Interviewer: The target is a 3'-5' exoribonuclease Rv2179c-like domain-containing protein from Caudoviricetes sp., possibly just one domain of it: MFCLDIETLSTSSSTVILSAGLVYFDQTQTYTFEELIESACFVKFDAKEQSEKYKRKVEKSTLEWWKQQSKDVQKISLFPSASDMTAEKGIKTLKEYIRDHSKEKTEICWIRGTIDQMAIDDLCKDLDVPFLFPYYAYRDIRTALDLLKETTKKGYCKIPNFDYSKVKKHCPIQDICLDVMMLLYGE

The starting design is a 65-residue minibinder: MPVSIEELERALKDKNASEVYIYWLIIKVENYLEDHSDDSRRKRQLRRLLRRLERRLRRMLRRQQ

The predicted pose of the binder on its target:
Amino acid sequence: MFCLDIETLSTSSSTVILSAGLVYFDQTQTYTFEELIESACFVKFDAKEQSEKYKRKVEKSTLEWWKQQSKDVQKISLFPSASDMTAEKGIKTLKEYIRDHSKEKTEICWIRGTIDQMAIDDLCKDLDVPFLFPYYAYRDIRTALDLLKETTKKGYCKIPNFDYSKVKKHCPIQDICLDVMMLLYGE
Amino acid sequence: MPVSIEELERALKDKNASEVYIYWLIIKVENYLEDHSDDSRRKRQLRRLLRRLERRLRRMLRRQQ
Repeated sequence: MFCLDIETLSTSSSTVILSAGLVYFDQTQTYTFEELIESACFVKFDAKEQSEKYKRKVEKSTLEWWKQQSKDVQKISLFPSASDMTAEKGIKTLKEYIRDHSKEKTEICWIRGTIDQMAIDDLCKDLDVPFLFPYYAYRDIRTALDLLKETTKKGYCKIPNFDYSKVKKHCPIQDICLDVMMLLYGE
Repeated sequence: MPVSIEELERALKDKNASEVYIYWLIIKVENYLEDHSDDSRRKRQLRRLLRRLERRLRRMLRRQQ
């Protein structure tokens, strides 16, 4: 199974994608938060390339939201870096991670809502490459946690004996690794 | 992040500059002004350029829809 999260500059399926986090897990295995983080894949995209070459969308309200975030949050996904990947290289990196970790012909991918799937699939269309996963492989984390974990936290649950003080908000790797911890161990 | 008045002026003259590029320049200038308390002349120049960048970005985003 995989878990995916992305950061974007709009709420459109044709959005500029700033970054993607992807982690593999086997639901029959035991993990620490740190083990999941260490094994996860992070891609930071060249947002300028996506806007200029692929005409991907930017939204004013999303830009205003990013301006209000701390510099530490902005540094993770928003600020340009010399090591930012082209869309082609970033998608290839995600595909290689999926290939290298998959144990089955089609793995499940956990996401929150639908935008992450729609945006990644739309970027793959711009690149003229196959999708990361077939459309039926996606599962919604909010629905799973609300129904199967008997939670009152609207798509969140408590992870027993977990130290939340070490978590950094809006870090795609930490966000997906927390989601995996909730799926496996949530109460 | 380093800030160049010359780069900002070139970007404002470049009709082909992207929304992402103009937005990054805005963030770069704002971060510089927050982190530095020196040279009031340079800060006045940067504030004028910042207002021009913001007006341009608003016009560019309005044209998208």

What is the site like?

Designer: It combines helices and loops, with hydrophobic target residues such as Val58, Leu63, Leu78 and Phe79 among charged ones such as Lys48, Glu52, Lys67 and Lys71. The binder meets it mainly with its second helix. Every structure here is computed, and each effect on binding is a model's judgement of the interface rather than a measurement.

Interviewer: Take the starting design as the incumbent, the best so far. What does the binder swap Ser18Asp do?

Designer: It is predicted to be damaging. Ser18, in a binder loop, hydrogen bonds to the target's Glu52, whereas the mutant has no reliable placement on the target. Putting one carboxylate beside another may be the cost in this setting.

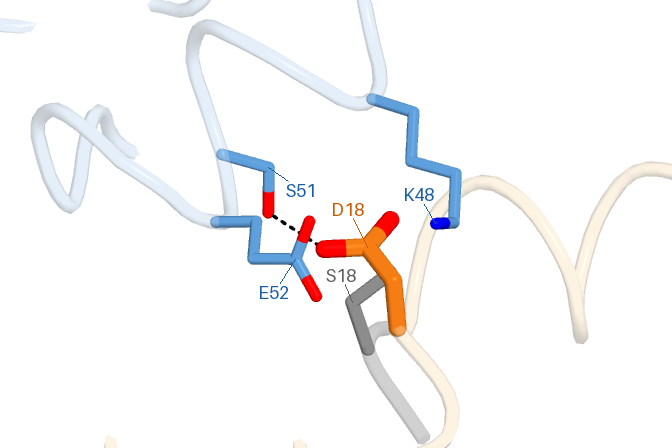
Ser18Asp near the target's Lys48, Ser51 and Glu52, with the old side chain gray, the new one orange and target residues blue. Only one of the repeated predictions is pictured each time, with dashes for its possible hydrogen bonds; the text goes by what most predictions agree on, which may be fewer bonds.

Interviewer: What about Tyr23Lys/Glu54Pro/Leu61Phe?

Designer: This mutant is far less likely to bind, by the model. Tyr23, on the second helix, lies against the target's Leu63, Lys67 and Leu78 and hydrogen bonds to the backbone of the first two. On the third helix, Glu54 grazes target Lys67, and Leu61 rests on target Val58 and Lys60. No convincing complex emerges after the swaps. Losing the ring could matter, as could a proline within a helix, but I can't separate them.

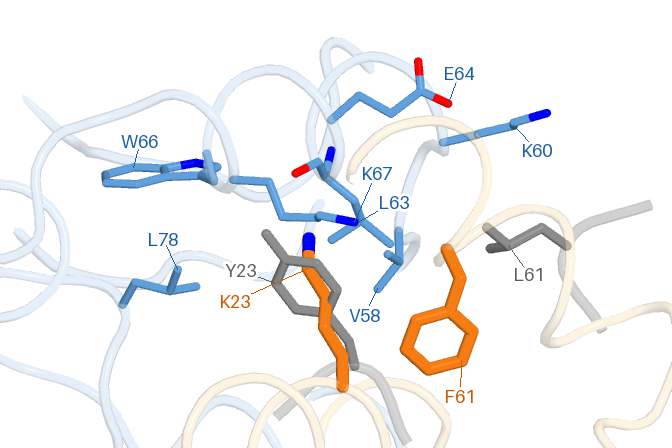
Tyr23Lys and Leu61Phe laid onto the earlier pose, near target Val58, Lys60, Leu63, Lys67 and Leu78.

Interviewer: And Val20Leu/Tyr23Asp/Glu54Arg?

Designer: It is predicted to bind much more weakly. Val20 on the second helix normally nestles against the target's Ala47, Lys48 and Ser51, but the model cannot dock this mutant with any certainty. Leucine adds bulk, aspartate removes the tyrosine ring, and arginine brings positive charge toward target Lys67. Any of them might contribute.

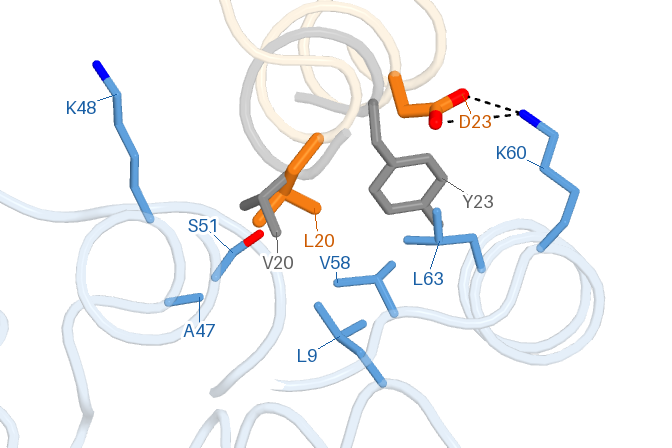
Val20Leu and Tyr23Asp, with target Ala47, Lys48, Ser51 and Leu63.

Interviewer: How does Tyr23Met/Trp24Ile/Glu34Tyr fare?

Designer: The prediction is severely damaging. Trp24 covers the target's Ala47, Lys48 and Pro80 and hydrogen bonds to the Leu78 backbone, while Glu34, farther along the same helix, only brushes target Lys71. The mutant finds no dependable pose. Methionine and isoleucine are hydrophobic but cannot reproduce the aromatics' hydrogen bonds, a plausible explanation that three simultaneous swaps leave unproven.

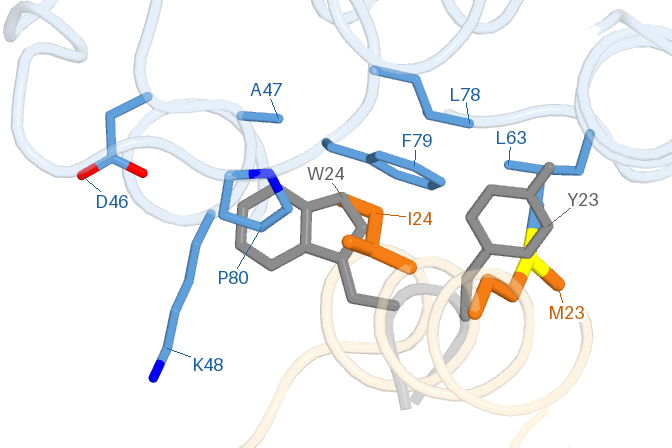
Tyr23Met and Trp24Ile, with target Ala47, Lys48, Leu63, Leu78 and Pro80.

Interviewer: What happens with Tyr23Arg alone?

Designer: Binding is predicted to be much weaker. Tyrosine's packing and backbone hydrogen bonds give way to an uncertain placement, and this time one swap is responsible. Arginine can donate hydrogen bonds, but a flexible, charged side chain probably substitutes poorly for a ring between the target's leucines.

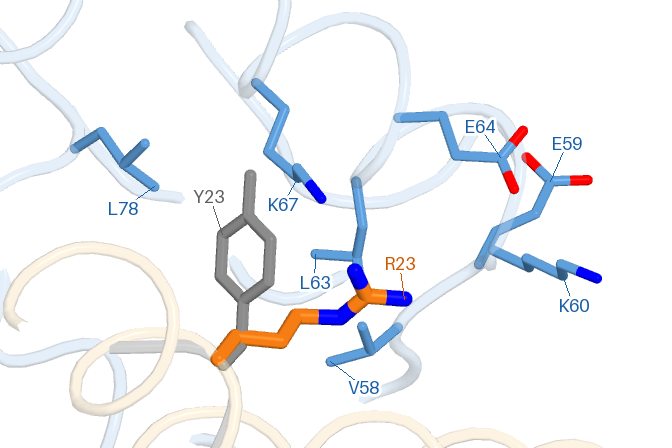
Tyr23Arg laid onto the earlier pose, near target Leu63, Lys67 and Leu78.

Interviewer: And Asn31Leu/Glu34Met/Asp35Leu?

Designer: By the model, that mutant is much less likely to bind. All three original residues face the target's Lys71: Asn31 leans on it, Glu34 skims it and Asp35 forms a salt bridge. With hydrophobic replacements, no clear binding mode remains. I infer that this end of the second helix needs some polar character.

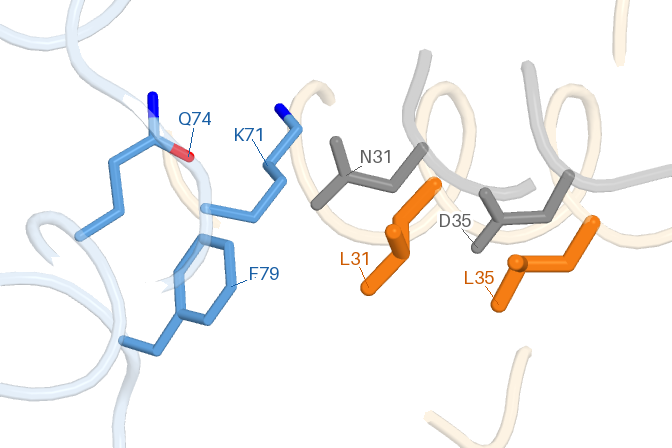
Asn31Leu and Asp35Leu, with target Lys71, Gln74 and Phe79.

Interviewer: What does Glu34Arg do?

Designer: It is predicted to be advantageous, and becomes the incumbent. Where glutamate hardly reaches the target's Lys71, arginine hydrogen bonds to the backbone of target Lys67. Its length and donor groups likely suit a backbone carbonyl, even among lysines.

Other contacts shift too. The binder's Glu19 gains a hydrogen bond to target Ser51. Tyr23 trades its contacts with target Lys67 for packing against Leu9 and Val58, and the binder's Met1 leaves target Phe79. The benefit may partly reflect this reseating.

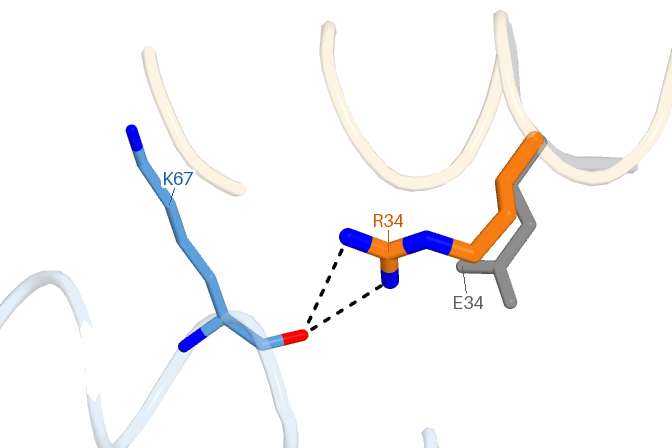
Glu34Arg beside target Lys67, with the old binder laid onto the new pose.

Interviewer: With Arg34 in place, what about Arg42Lys?

Designer: That swap is predicted to be tolerated, with essentially no change. Position 42 is on the third helix, and neither side chain makes a lasting contact with the target. The charge is also preserved. The incumbent stays.

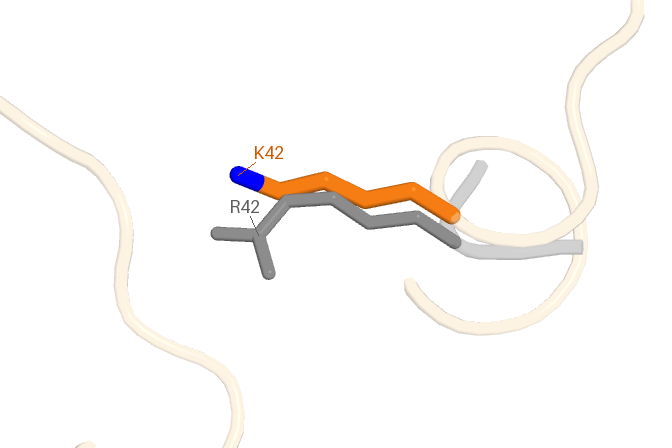
Arg42Lys, with no target residue close enough to be drawn.

Interviewer: And Trp24Met?

Designer: The model predicts far weaker binding. In the incumbent, Trp24 spans the target's Lys48, Leu78, Phe79 and Pro80, and hydrogen bonds to the Leu78 backbone. With methionine, the complex is no longer well defined. Hydrophobicity alone seems insufficient here, since the indole offers both a broad face and an NH donor.

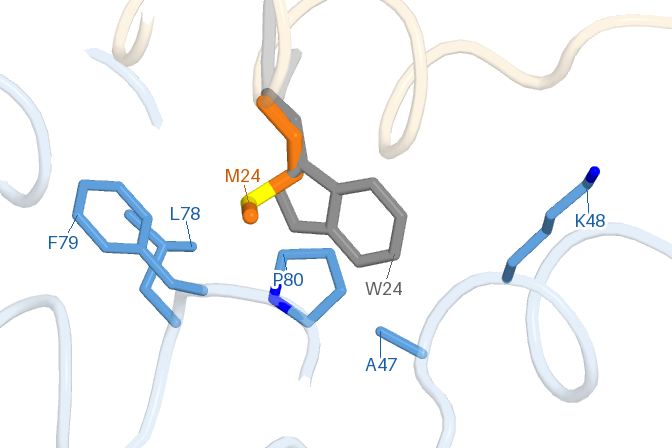
Trp24Met, with target Ala47, Lys48, Leu78, Phe79 and Pro80.

Interviewer: What about Lys28Glu?

Designer: It is predicted to be highly damaging. Lys28, on the second helix, lies against the target's Phe79, whereas glutamate makes no persistent contact. Tyr23 also loses target Leu9, Val58 and a hydrogen bond to the Thr62 backbone, while regaining one to the Lys67 backbone. Lysine's long chain and positive charge probably suit an aromatic neighbour better than a carboxylate does.

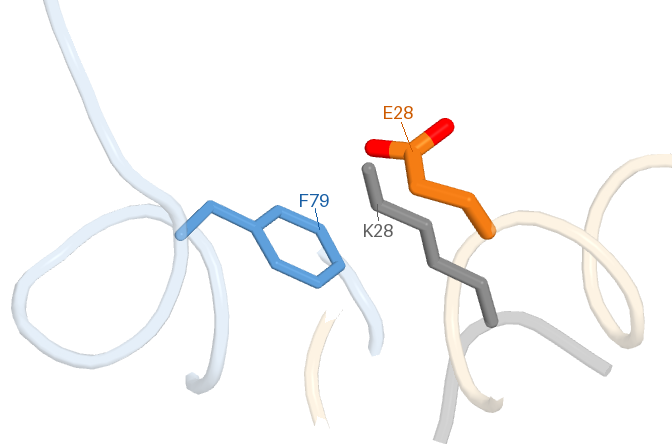
Lys28Glu beside target Phe79.

Interviewer: And Glu54Lys?

Designer: Binding becomes far less likely, by the model. Glu54 now forms a salt bridge with the target's Lys67, despite sitting near target Glu64. Lysine replaces that pairing with two neighbouring positive charges, a likely source of the penalty. The binder gains a few contacts elsewhere, but Glu19 loses target Ser51, and Tyr23 again slips off Leu9 and Val58.

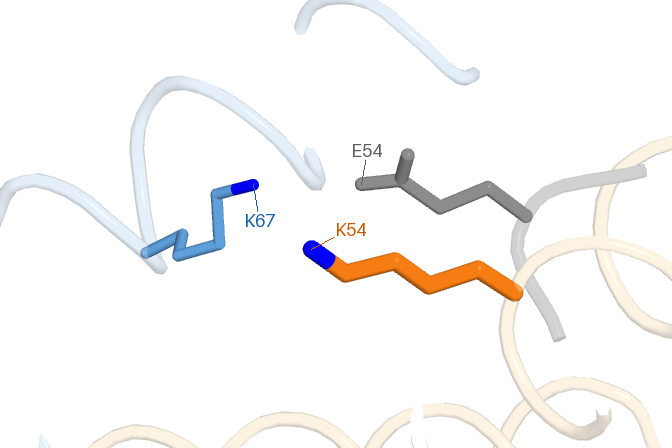
Glu54Lys beside target Lys67.

Interviewer: How about Val20Tyr/Trp24Val/Arg58Asp?

Designer: The combination is predicted to be strongly damaging. Tyr20 keeps valine's contacts with target Ala47 and Lys48, loses Ser51, reaches Leu9 and takes over the hydrogen bond to the Leu78 backbone. Val24 touches only Phe79 and Pro80. On the third helix, Asp58 forms a salt bridge with target Lys60, which arginine only grazed.

Those new contacts look attractive, yet Tyr23 loses target Leu9 and Val58, and Glu19 loses Ser51. Removing the tryptophan is a reasonable suspect, given Trp24Met, though it isn't isolated here.

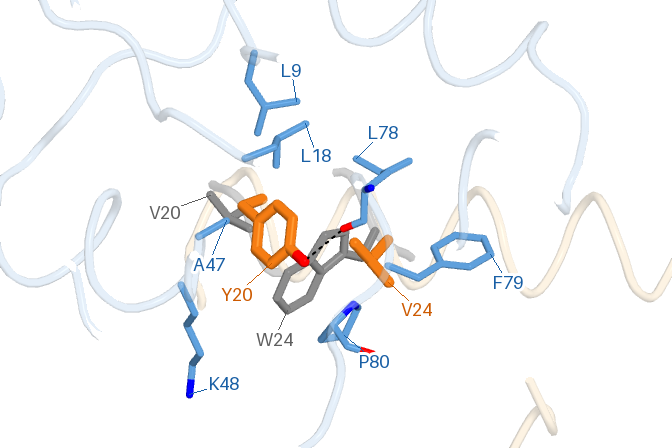
Val20Tyr and Trp24Val, with target Leu9, Ala47, Lys48, Leu78, Phe79 and Pro80.

Interviewer: What does Tyr23Asp do by itself?

Designer: This mutant is predicted to bind much more weakly. The incumbent's Tyr23 fits among the target's Leu9, Val58, Leu63, Trp66 and Leu78, with hydrogen bonds to the Thr62 and Leu63 backbone. With aspartate, the model settles on no trustworthy arrangement. A short, charged group presumably neither fills that hydrophobic space nor reaches those backbone atoms.

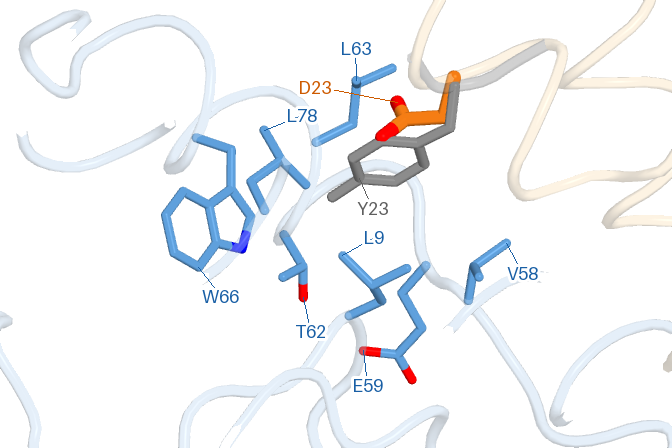
Tyr23Asp laid onto the earlier pose, among target Leu9, Val58, Thr62, Leu63, Trp66 and Leu78.

Interviewer: And Glu19Ile/Arg42Lys/Arg63Ala?

Designer: It is predicted to bind more tightly, so it takes over as incumbent. At the start of the second helix, Glu19's hydrogen bond to target Ser51 gives way to Ile19 packing on target Val58. Positions 42 and 63 have no stable target contact before or after.

The binder's Gln64 also gains hydrogen bonds with target Lys57 and Val58, Glu54 is no longer close to target Glu64, and Leu61 loses target Glu59. Isoleucine against valine is an appealing explanation, and Arg42Lys alone changes little, but Arg63Ala could help by repositioning the third helix's end.

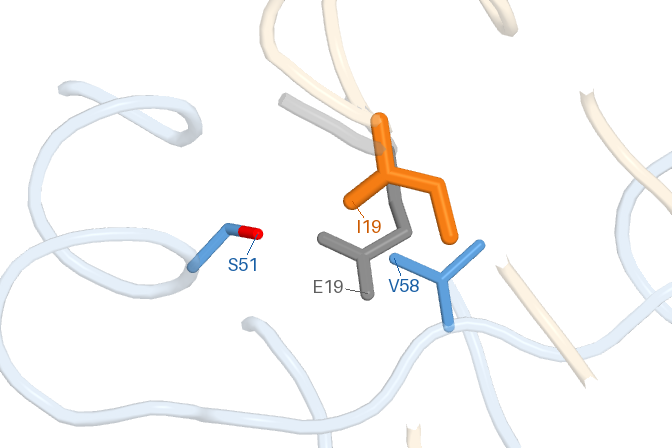
Glu19Ile, with target Ser51 and Val58.

Interviewer: What does Ser18Asp do on this incumbent?

Designer: Here it is predicted to be tolerated, with no clear gain or loss. Like serine, aspartate touches the target's Lys48 and Glu52, but its hydrogen bond goes to Ser51 instead of Glu52, whose negative charge remains close. The improved interface may absorb a swap that the starting design cannot. Ser18 stays.

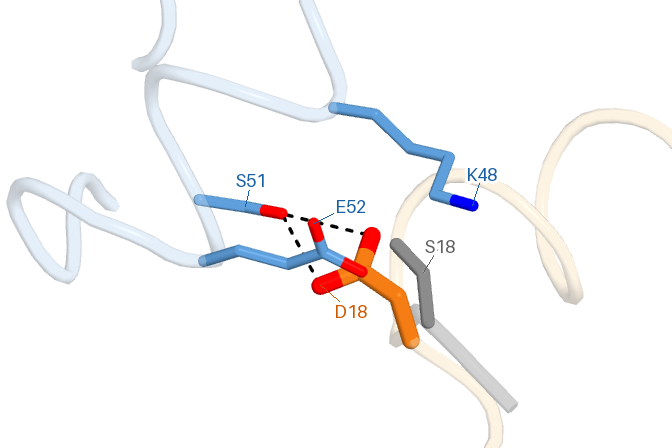
Ser18Asp, with target Lys48, Ser51 and Glu52.

Interviewer: Which design comes out best overall?

Designer: The one carrying Glu19Ile/Glu34Arg/Arg42Lys/Arg63Ala. It is far more likely to bind than the start, by the model, and its interface is confidently predicted. Its sequence is: MPVSIEELERALKDKNASIVYIYWLIIKVENYLRDHSDDSRKKRQLRRLLRRLERRLRRMLRAQQ

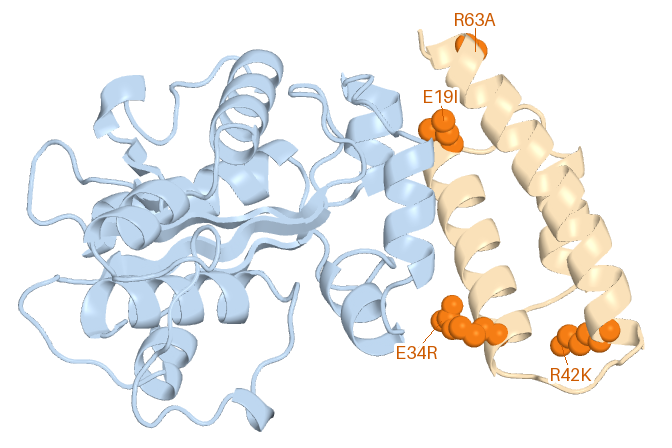
The whole final complex, with the target pale blue, the binder pale orange and side chains that differ from the start as orange spheres.

Interviewer: So what does this target want from a binder?

Designer: The predictions favor two aromatic anchors that also hydrogen bond to backbone: Tyr23 in the hydrophobic patch around target Leu63, and Trp24 against the loop from Leu78 to Pro80. Around them, the best design has hydrophobic Ile19, Val20, Ile27 and Leu61, with Lys28 on target Phe79.

At the edge, they favor a long donor, Arg34, for the target's Lys67 backbone, and acids facing its lysines: Glu30 and Glu54 for Lys67, and Asp35 for Lys71. They disfavor replacing either anchor, reversing the charge at 28 or 54, and making 31, 34 and 35 hydrophobic together. Aspartate at 18 brings no predicted benefit, while 42 accepts either arginine or lysine.